# An antibody Fv against a Faecalibacillus DUF4351 domain-containing protein

The starting design is an antibody Fv whose loops sit against a helical surface of the target, a DUF4351 domain-containing protein from Faecalibacillus.

Target: EGEVLGLEKGETIGIEKGKSDTLKEQLKVKLGTLSRPLENQLTNTSLEKLNELTLNIFNVTNEEDVLKIIN

Starting design: VH: QVQLQESGPGLVKPSQTLSLTCSFSGFSFTDIFEIIGWIRQPSGKGLEWLAHIFGDGYKRYNPSLKSRLTISKDTSKNQVSLKITSVTAADTAVYFCARQNIPGGYTADWGQGTLVTVSS VL: DIQMTQSTSSLSASVGDRVTITCRASQDINNRLSWYQQKPGKAVKLLIYYASKLQSGVPSRFSGSGSGTDYTLTISSLQQEDFATYFCLQISSTGDTFGQGTKLEIK

Co-folded model of the target and the binder:
């Protein structure tokens, strides 16, 4: 059971990192730059909030919009 | 062109597990902005979202049904599957799979649906 | 869990009429609202996404408006082919929810 839970946790961490990295890239394209504080915050953002940002990315026009979604 | 096709058993007995497969083509299902989901519609009733899965494997379930649902993908076969355990007559419906793509332009593509009847 | 309410289950109208269909969310859904058209024997068709953006290939007589919890689909001049059932859908991190549907019938 601990081994199964460890594998599931490892898979979730991988999805979280991949989604965070992809969102950072898309935001840099969309906004031109991405501040280091926001980059760091996105690295520490939960899967639930990363998913919310994914669903809203068309509506993001500045970093404040991102902060409203992930905070 | 984007195509999605549902396949299912047609008839399932109560208490059994319903298994559905969505076979798709015309897009790559690998990034976080591709979503395939399952929706059902009982005869004469509205649409009910069941689950969806993102191209990166992240899954979301209808909370009222979550304990009975499992969604998965098989990237090598271009398929997304849904299982519903312990079915009853309330699970009789037309089942649809649908694709959403979020970045670069919102798109939504639905399959034609497959009827599943739960009857003894 | 976000509830979507379409208070009108059926509407009668004539060709040429302006028709509005409303949808209310139980909480702010941040314009993550789509409108769909369903006809018997046909694939479900997306009309409007992100509350107000017209899907490619959809006639301009369809428009969407609203924000927060209240959203509206408008058909500015009803055509024969527009008699169908219309559903709203919200998409969120906690799940997706359809409205009950509004059947638009010929008068």
């Amino acid at each position: 059971e601990g081994e199964v839970l460890g594998l599931e946790k490892g898979e979730t961490i991988g999805i979280e990192k991949g989604k965070s990295d992809t969102l950072k890239e898309q935001l840099k394209v969309k906004l031109g730059t991405l501040s280091r504080p926001l980059e760091n915050q996105l690295t520490n953002t939960s899967l639930e909030k990363l998913n919310e940002l994914t669903l809203n990315i068309f509506n993001v026009t500045n970093e404040e919009d991102v902060l409203k979604i992930i905070n | 062109q984007v195509q999605l096709q549902e396949s299912g058993p047609g008839l399932v007995k109560p208490s059994q597990t319903l298994s559905l497969t969505c076979s798709f083509s015309g897009f790559s299902f690998t990034d976080i902005f591709e979503i395939i989901g399952w929706i059902r519609q009982p005869s004469g009733k509205g649409l009910e979202w069941l689950a969806h899965i993102f191209g990166d494997g992240y899954k979301r379930y209808n909370p009222s049904l979550k304990s009975r649902l499992t969604i998965s993908k098989d990237t090598s076969k271009n398929q997304v599957s849904l299982k519903i355990t312990s079915v009853t007559a309330a699970d009789t419906a037309v089942y649809f799979c649908a694709r959403q793509n979020i970045p670069g332009g919102y798109t939504a593509d639905w399959g034609q649906g497959t009827l599943v009847t739960v009857s003894s | 869990d976000i509830q979507m309410t379409q208070s009108t289950s059926s509407l009668s109208a004539s060709v040429g009429d302006r028709v509005t269909i409303t949808c209310r969310a139980s909480q702010d859904i941040n314009n993550r609202l789509s409108w769909y058209q369903q006809k018997p024997g046909k694939a479900v068709k997306l009309l409007i996404y992100y509350a107000s953006k017209l899907q490619s290939g959809v006639p301009s007589r369809f428009s969407g408006s609203g924000s927060g919890t209240d959203y509206t689909l408008t058909i500015s001049s009803l055509q024969q082919e527009d008699f169908a059932t219309y559903f709203c859908l919200q998409i969120s991190s906690t799940g997706d929810t359809f409205g009950q549907g509004t059947k638009l019938e010929i008068k």

Numbering is sequential along each chain. Binder residues are marked VH or VL, and unmarked residues are the target's.

VH Ile32 and Phe33 cover a patch around Leu23 and Thr54, while VH Ile102 and VL Ile91 meet Leu55. Salt bridges join VH Asp56 to Lys19 and VL Arg32 to Glu52. All structures and binding outcomes here are computed, not measured.

## Trial 1: VH Phe33 to Pro, Phe54 to Ser, Asp56 to His; VL Ser92 to Val

VH Phe33 lies against Leu23, Gln26, Thr54 and Ile57, VH Phe54 meets Asn51, and VH Asp56 pairs with Lys19. VL Ser92 grazes Glu52 and Leu55. The variant is predicted to bind more weakly and cannot be placed reliably. Losing aromatic surface and a negative charge may be responsible.

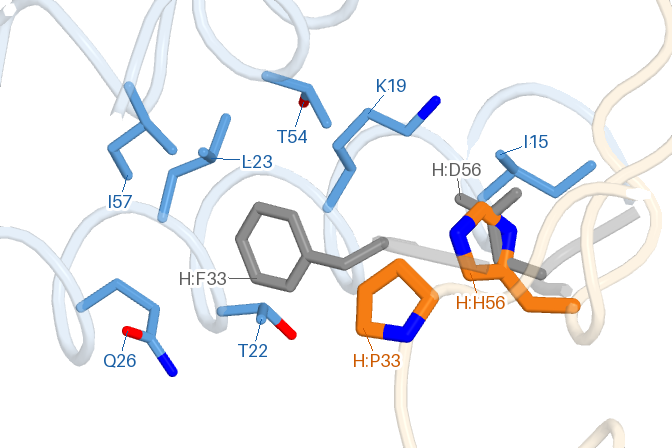
VH Phe33 to Pro and Asp56 to His, overlaid on the baseline pose, with old side chains gray, new ones orange and target residues, including Lys19 and Leu23, blue. Each close-up shows one of several predicted models, with close polar atoms joined by dashes; the text counts only contacts that most of the models share.

## Trial 2: VH Thr107 to Ile

This threonine has no lasting target contact. Predicted binding is weaker, and the pose is uncertain. The contacts do not explain why.

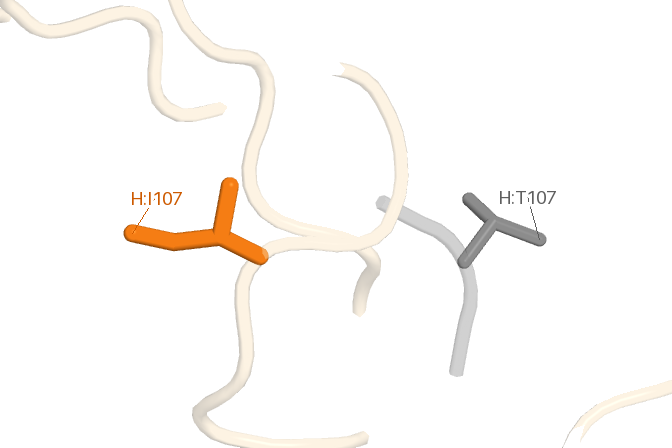
VH Thr107 to Ile, overlaid on the baseline pose, with no target residue nearby.

## Trial 3: VH Asp56 to Glu, Tyr58 to Leu; VL Tyr50 to Trp, Ser92 to Tyr

VH Asp56 pairs with Lys19, VH Tyr58 touches Leu47 and Asn51, and VL Ser92 makes only glancing contact. VL Tyr50 hydrogen-bonds to Leu55's backbone and meets Phe58 and Asn59. This combination is predicted to bind more weakly, with no dependable pose. The larger VL side chains may crowd the interface.

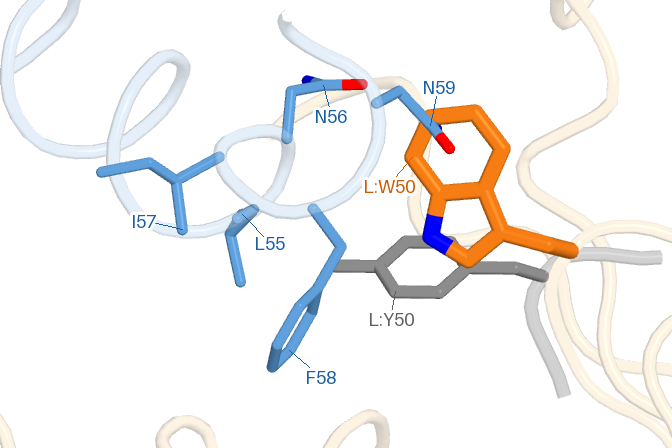
VL Tyr50 to Trp, overlaid on the baseline pose near Leu55 and Phe58.

## Trial 4: VH His52 to Phe, Ile102 to Leu, Pro103 to Leu; VL Tyr50 to Met

VH His52 lacks a steady partner, VH Ile102 touches Thr54 and Leu55, and VH Pro103 brushes Phe58, which VL Tyr50 also contacts. The variant is predicted to bind far more tightly and becomes the baseline.

VH Leu103 now reaches Gln26 and Ile57, VH Leu102 keeps its predecessor's partners, and VL Met50 rests against Phe58. VH Tyr106 takes over the hydrogen bond to Leu55's backbone, while VL Arg32 loses its salt bridge. Better nonpolar packing plausibly outweighs that loss, though no mutation can be credited alone.

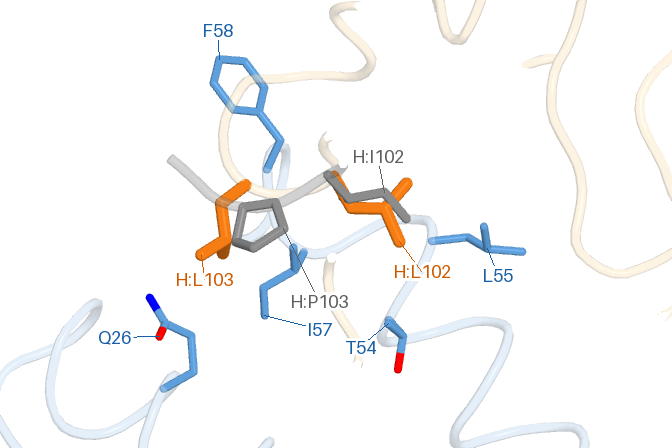
VH Ile102 to Leu and Pro103 to Leu beside Gln26, Leu55 and Ile57.

## Trial 5: VH Phe33 to Trp; VL Asn30 to Gly, Met50 to Leu, Lys53 to Arg

VH Phe33 covers the Leu23 patch, VL Asn30 grazes Asn59, and VL Met50 and Lys53 touch Phe58. Predicted binding is much weaker. The replacements keep those partners, but VH Leu103 loses Ile57, perhaps displaced by the larger tryptophan.

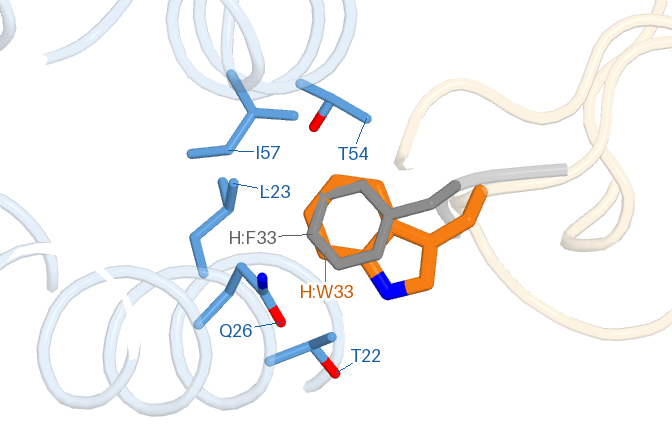
VH Phe33 to Trp beside Leu23, Gln26 and Ile57.

## Trial 6: VH Ile32 to Trp, Asp56 to Glu; VL Arg32 to Ser, Ser93 to Arg

VH Ile32 touches Lys19, Thr22, Leu23 and Thr54, and VH Asp56 pairs with Lys19. VL Arg32 hydrogen-bonds to Asn56, and VL Ser93 to Glu52. The result is predicted to bind far more weakly, and its placement is unresolved. Added bulk and disrupted hydrogen bonds are possible causes.

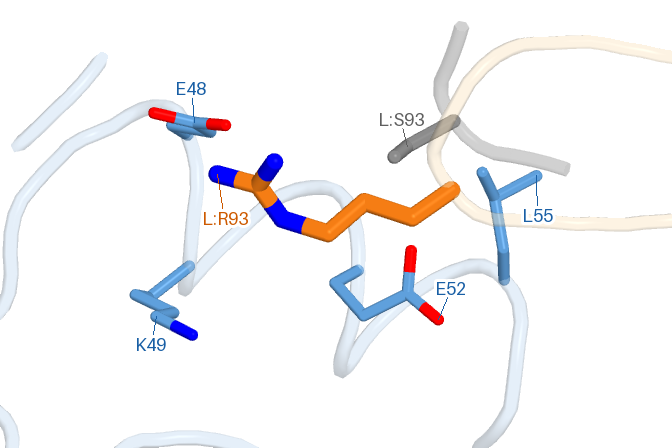
VL Ser93 to Arg, overlaid on the baseline pose near Glu52 and Leu55.

## Trial 7: VH Ile32 to Leu, Asp56 to Phe, Tyr58 to Arg; VL Ile91 to Val

VH Ile32 and Asp56 both engage Lys19, VH Tyr58 meets Leu47 and Asn51, and VL Ile91 skims Leu55. Modelled binding weakens sharply, with no reliable pose. Removing an acid and adding a base probably suits the positive Lys19 poorly.

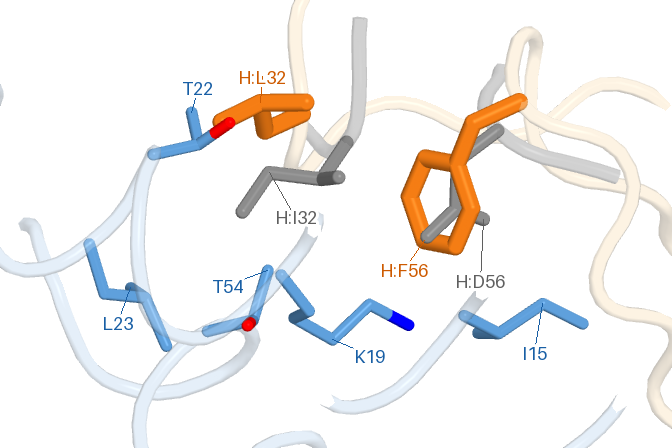
VH Ile32 to Leu and Asp56 to Phe, overlaid on the baseline pose near Lys19 and Thr22.

## Trial 8: VH Phe54 to Leu, Gly104 to Lys; VL Arg32 to Asn, Tyr49 to Phe

VH Phe54 covers Thr54 and Leu55, and VH Gly104 brushes Phe58. VL Arg32 hydrogen-bonds to Asn56, while framework VL Tyr49 has no steady partner. Predicted to bind more tightly, this variant becomes the baseline.

VL Phe49 reaches Phe58, VL Asn32 hydrogen-bonds to Asn59, and VH Phe52 gains Leu55. VH Leu54 and Lys104 make only light contact. Covering the target's hydrophobic side chains may compensate for losing VH Tyr106's hydrogen bond and VH Tyr58's contact with Leu47.

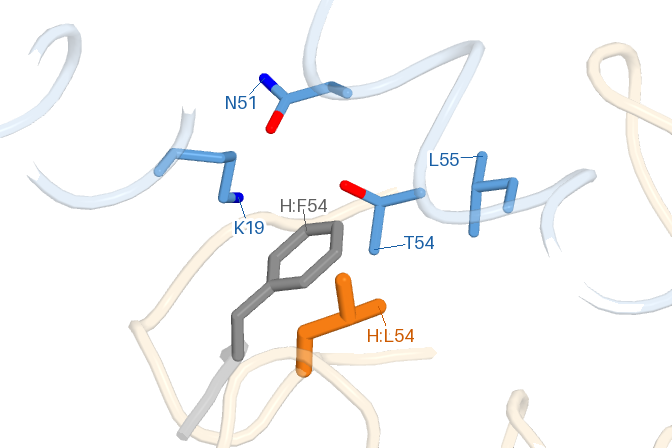
VH Phe54 to Leu beside Thr54 and Leu55.

## Trial 9: VH Leu102 to Ile, Leu103 to Ala, Lys104 to Gly; VL Asn32 to Arg

The VH leucines span Gln26, Thr54, Leu55 and Ile57, VH Lys104 grazes Phe58, and VL Asn32 bonds to Asn59. This design is predicted to bind much more weakly.

VH Ala103 makes a backbone hydrogen bond to Gln26, VH Ile102 adds Ile57, and VL Arg32 touches Asn56 and Asn59 without hydrogen bonding. These contacts may not repay the lost leucine packing and Asn59 bond.

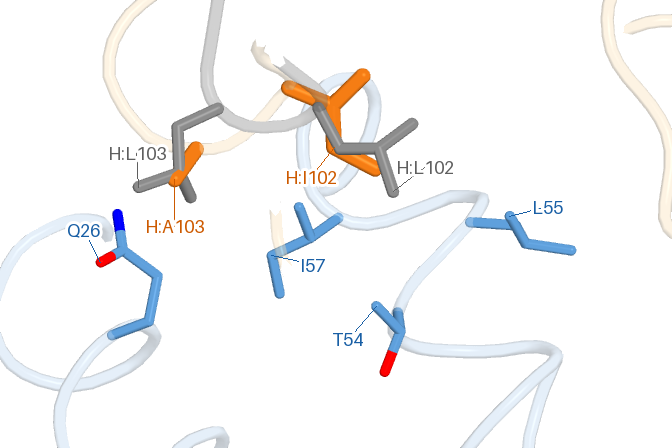
VH Leu102 to Ile and Leu103 to Ala beside Gln26, Thr54 and Ile57.

## Trial 10: VH Tyr58 to Thr

The tyrosine rests against Asn51 and Leu55. This mutation alone makes predicted binding far weaker. Threonine hydrogen-bonds to Lys19 but gives up both contacts, suggesting that the ring's broad surface matters more than an added polar bond.

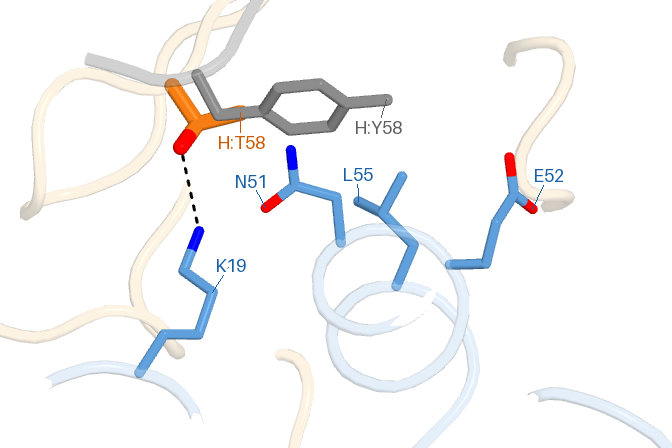
VH Tyr58 to Thr beside Lys19, Asn51 and Leu55.

## Trial 11: VL Gly95 to Pro

The glycine makes no lasting target contact. Predicted binding is essentially unchanged, and the baseline stays. Proline also lacks a partner, and a new backbone hydrogen bond from VL Ser92 to Asn59 brings no evident benefit.

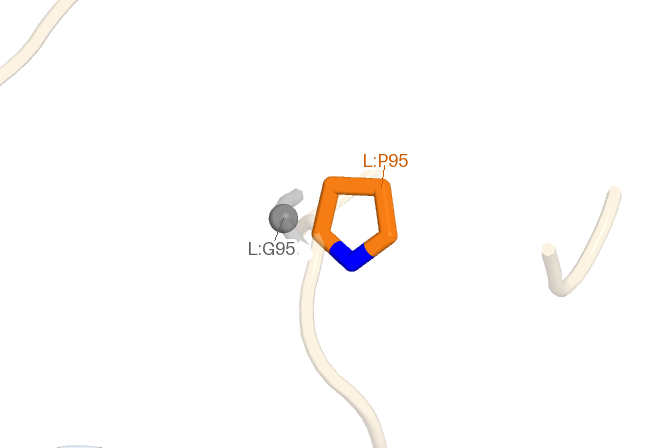
VL Gly95 to Pro, with no target residue nearby.

## Trial 12: VH Phe33 to Ala, Leu103 to Arg; VL Phe49 to Tyr, Ser93 to Val

VH Phe33 and Leu103 share Gln26 and Ile57, VL Phe49 meets Phe58, and VL Ser93 bonds to Glu52. The variant is predicted to bind far more weakly and has no trustworthy pose. Stripping hydrophobic cover from Ile57 may contribute.

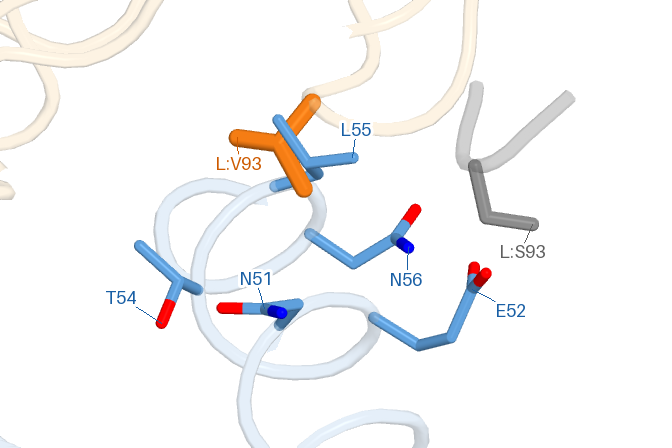
VL Ser93 to Val, overlaid on the baseline pose near Glu52 and Leu55.

## Trial 13: VH Leu102 to Pro, Gly105 to Leu; VL Asn31 to Glu, Ile91 to Pro

VH Leu102 contacts Thr54 and Leu55, VH Gly105 skims Phe58, and neither VL residue has a steady partner. Computed binding is much weaker. VH Leu105 settles against Phe58, but VH Pro102 only brushes the target and VH Phe33 loses Thr22. The prolines may distort their loops.

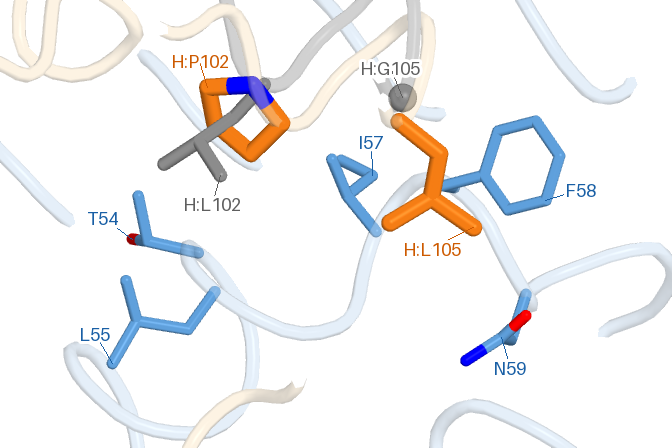
VH Leu102 to Pro and Gly105 to Leu beside Leu55 and Phe58.

## Trial 14: VH Phe33 to Pro, Leu102 to Pro; VL Asn32 to Asp, Ser92 to Asp

VH Phe33 covers the Leu23 patch, and VH Leu102 meets Thr54 and Leu55. VL Asn32 bonds to Asn59, while VL Ser92 lacks a partner. Predicted binding weakens greatly.

VH Pro33 retains only Gln26, and VL Asp32 touches Asn59 without hydrogen bonding. A backbone hydrogen bond between VH Pro102 and Phe58 apparently cannot replace the lost packing.

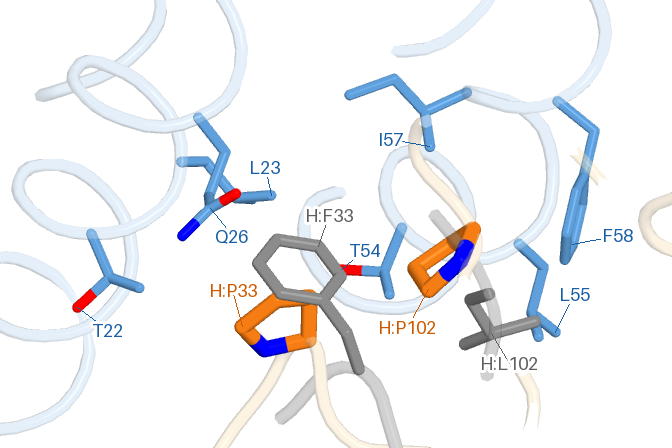
VH Phe33 to Pro and Leu102 to Pro beside Leu23, Gln26 and Phe58.

## Trial 15: VH Phe33 to Met, Leu102 to Trp, Leu103 to Glu, Gly105 to Ile

The phenylalanine and leucines together cover Leu23, Leu55 and Ile57, while the glycine grazes Phe58. This set is predicted to bind far more weakly, with placement uncertain. Crowding, or a charge beside nonpolar Ile57, could be responsible.

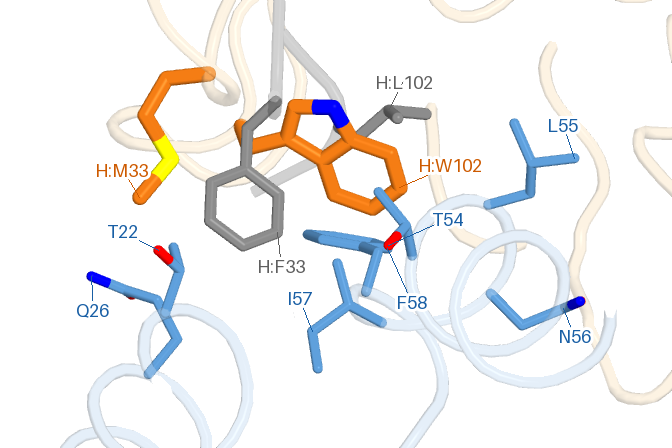
VH Phe33 to Met and Leu102 to Trp, overlaid on the baseline pose near Thr54 and Ile57.

## Trial 16: VH Ile35 to Pro

This isoleucine has no steady target contact. The variant is predicted to bind more tightly and becomes the baseline.

Proline likewise lacks a partner, so it probably acts indirectly through loop shape. VH Arg60 and VL Ser93 gain Leu55, and VL Asn30 replaces VL Asn32 in bonding to Asn59. VH Phe33 loses Thr22, and VH Leu102 loses Thr54.

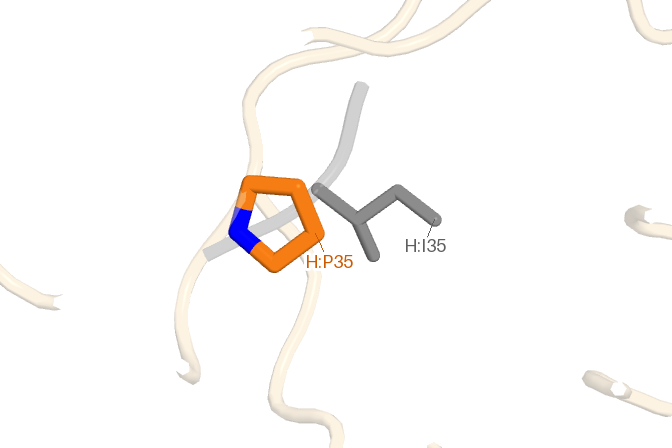
VH Ile35 to Pro, with no target residue nearby.

## What this target wants

The best design carries the mutations of trials 4, 8 and 16. It is predicted to bind far more tightly than the start, through a confidently modelled interface.

Final design: VH: QVQLQESGPGLVKPSQTLSLTCSFSGFSFTDIFEPIGWIRQPSGKGLEWLAFILGDGYKRYNPSLKSRLTISKDTSKNQVSLKITSVTAADTAVYFCARQNLLKGYTADWGQGTLVTVSS VL: DIQMTQSTSSLSASVGDRVTITCRASQDINNNLSWYQQKPGKAVKLLIFMASKLQSGVPSRFSGSGSGTDYTLTISSLQQEDFATYFCLQISSTGDTFGQGTKLEIK

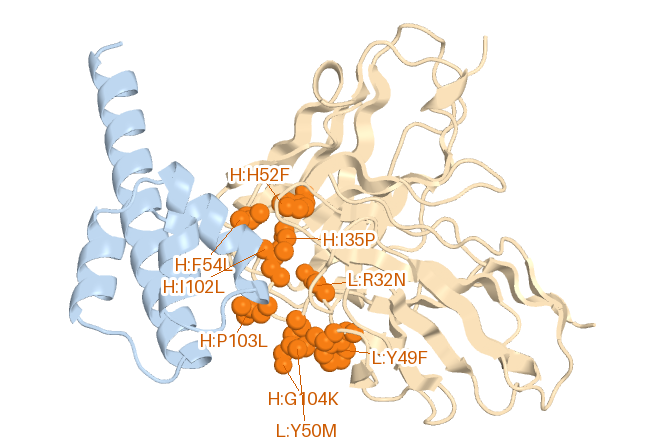
The final complex, with the target pale blue, the binder pale orange and side chains that differ from the start as orange spheres.

The predictions favor fitted hydrophobic cover: VH Ile32, Phe33 and Leu103 across Thr22, Leu23, Gln26, Thr54 and Ile57; VH Phe52, Leu54 and Tyr58 around Leu55; and VL Met50 against Phe58. Polar partners complete the interface, with VH Asp56 pairing with Lys19, VH Arg60 with Glu52 and VL Asn30 with Asn59.

Single mutations support keeping tyrosine at VH 58, threonine at VH 107 and proline at VH 35. Less directly, the combined mutations argue against resizing VH Phe33, removing the acid at VH 56, placing proline at VH 102, or putting a small or charged side chain at VH 103. Above all, the predictions favor keeping nonpolar packing over trading it for an isolated hydrogen bond.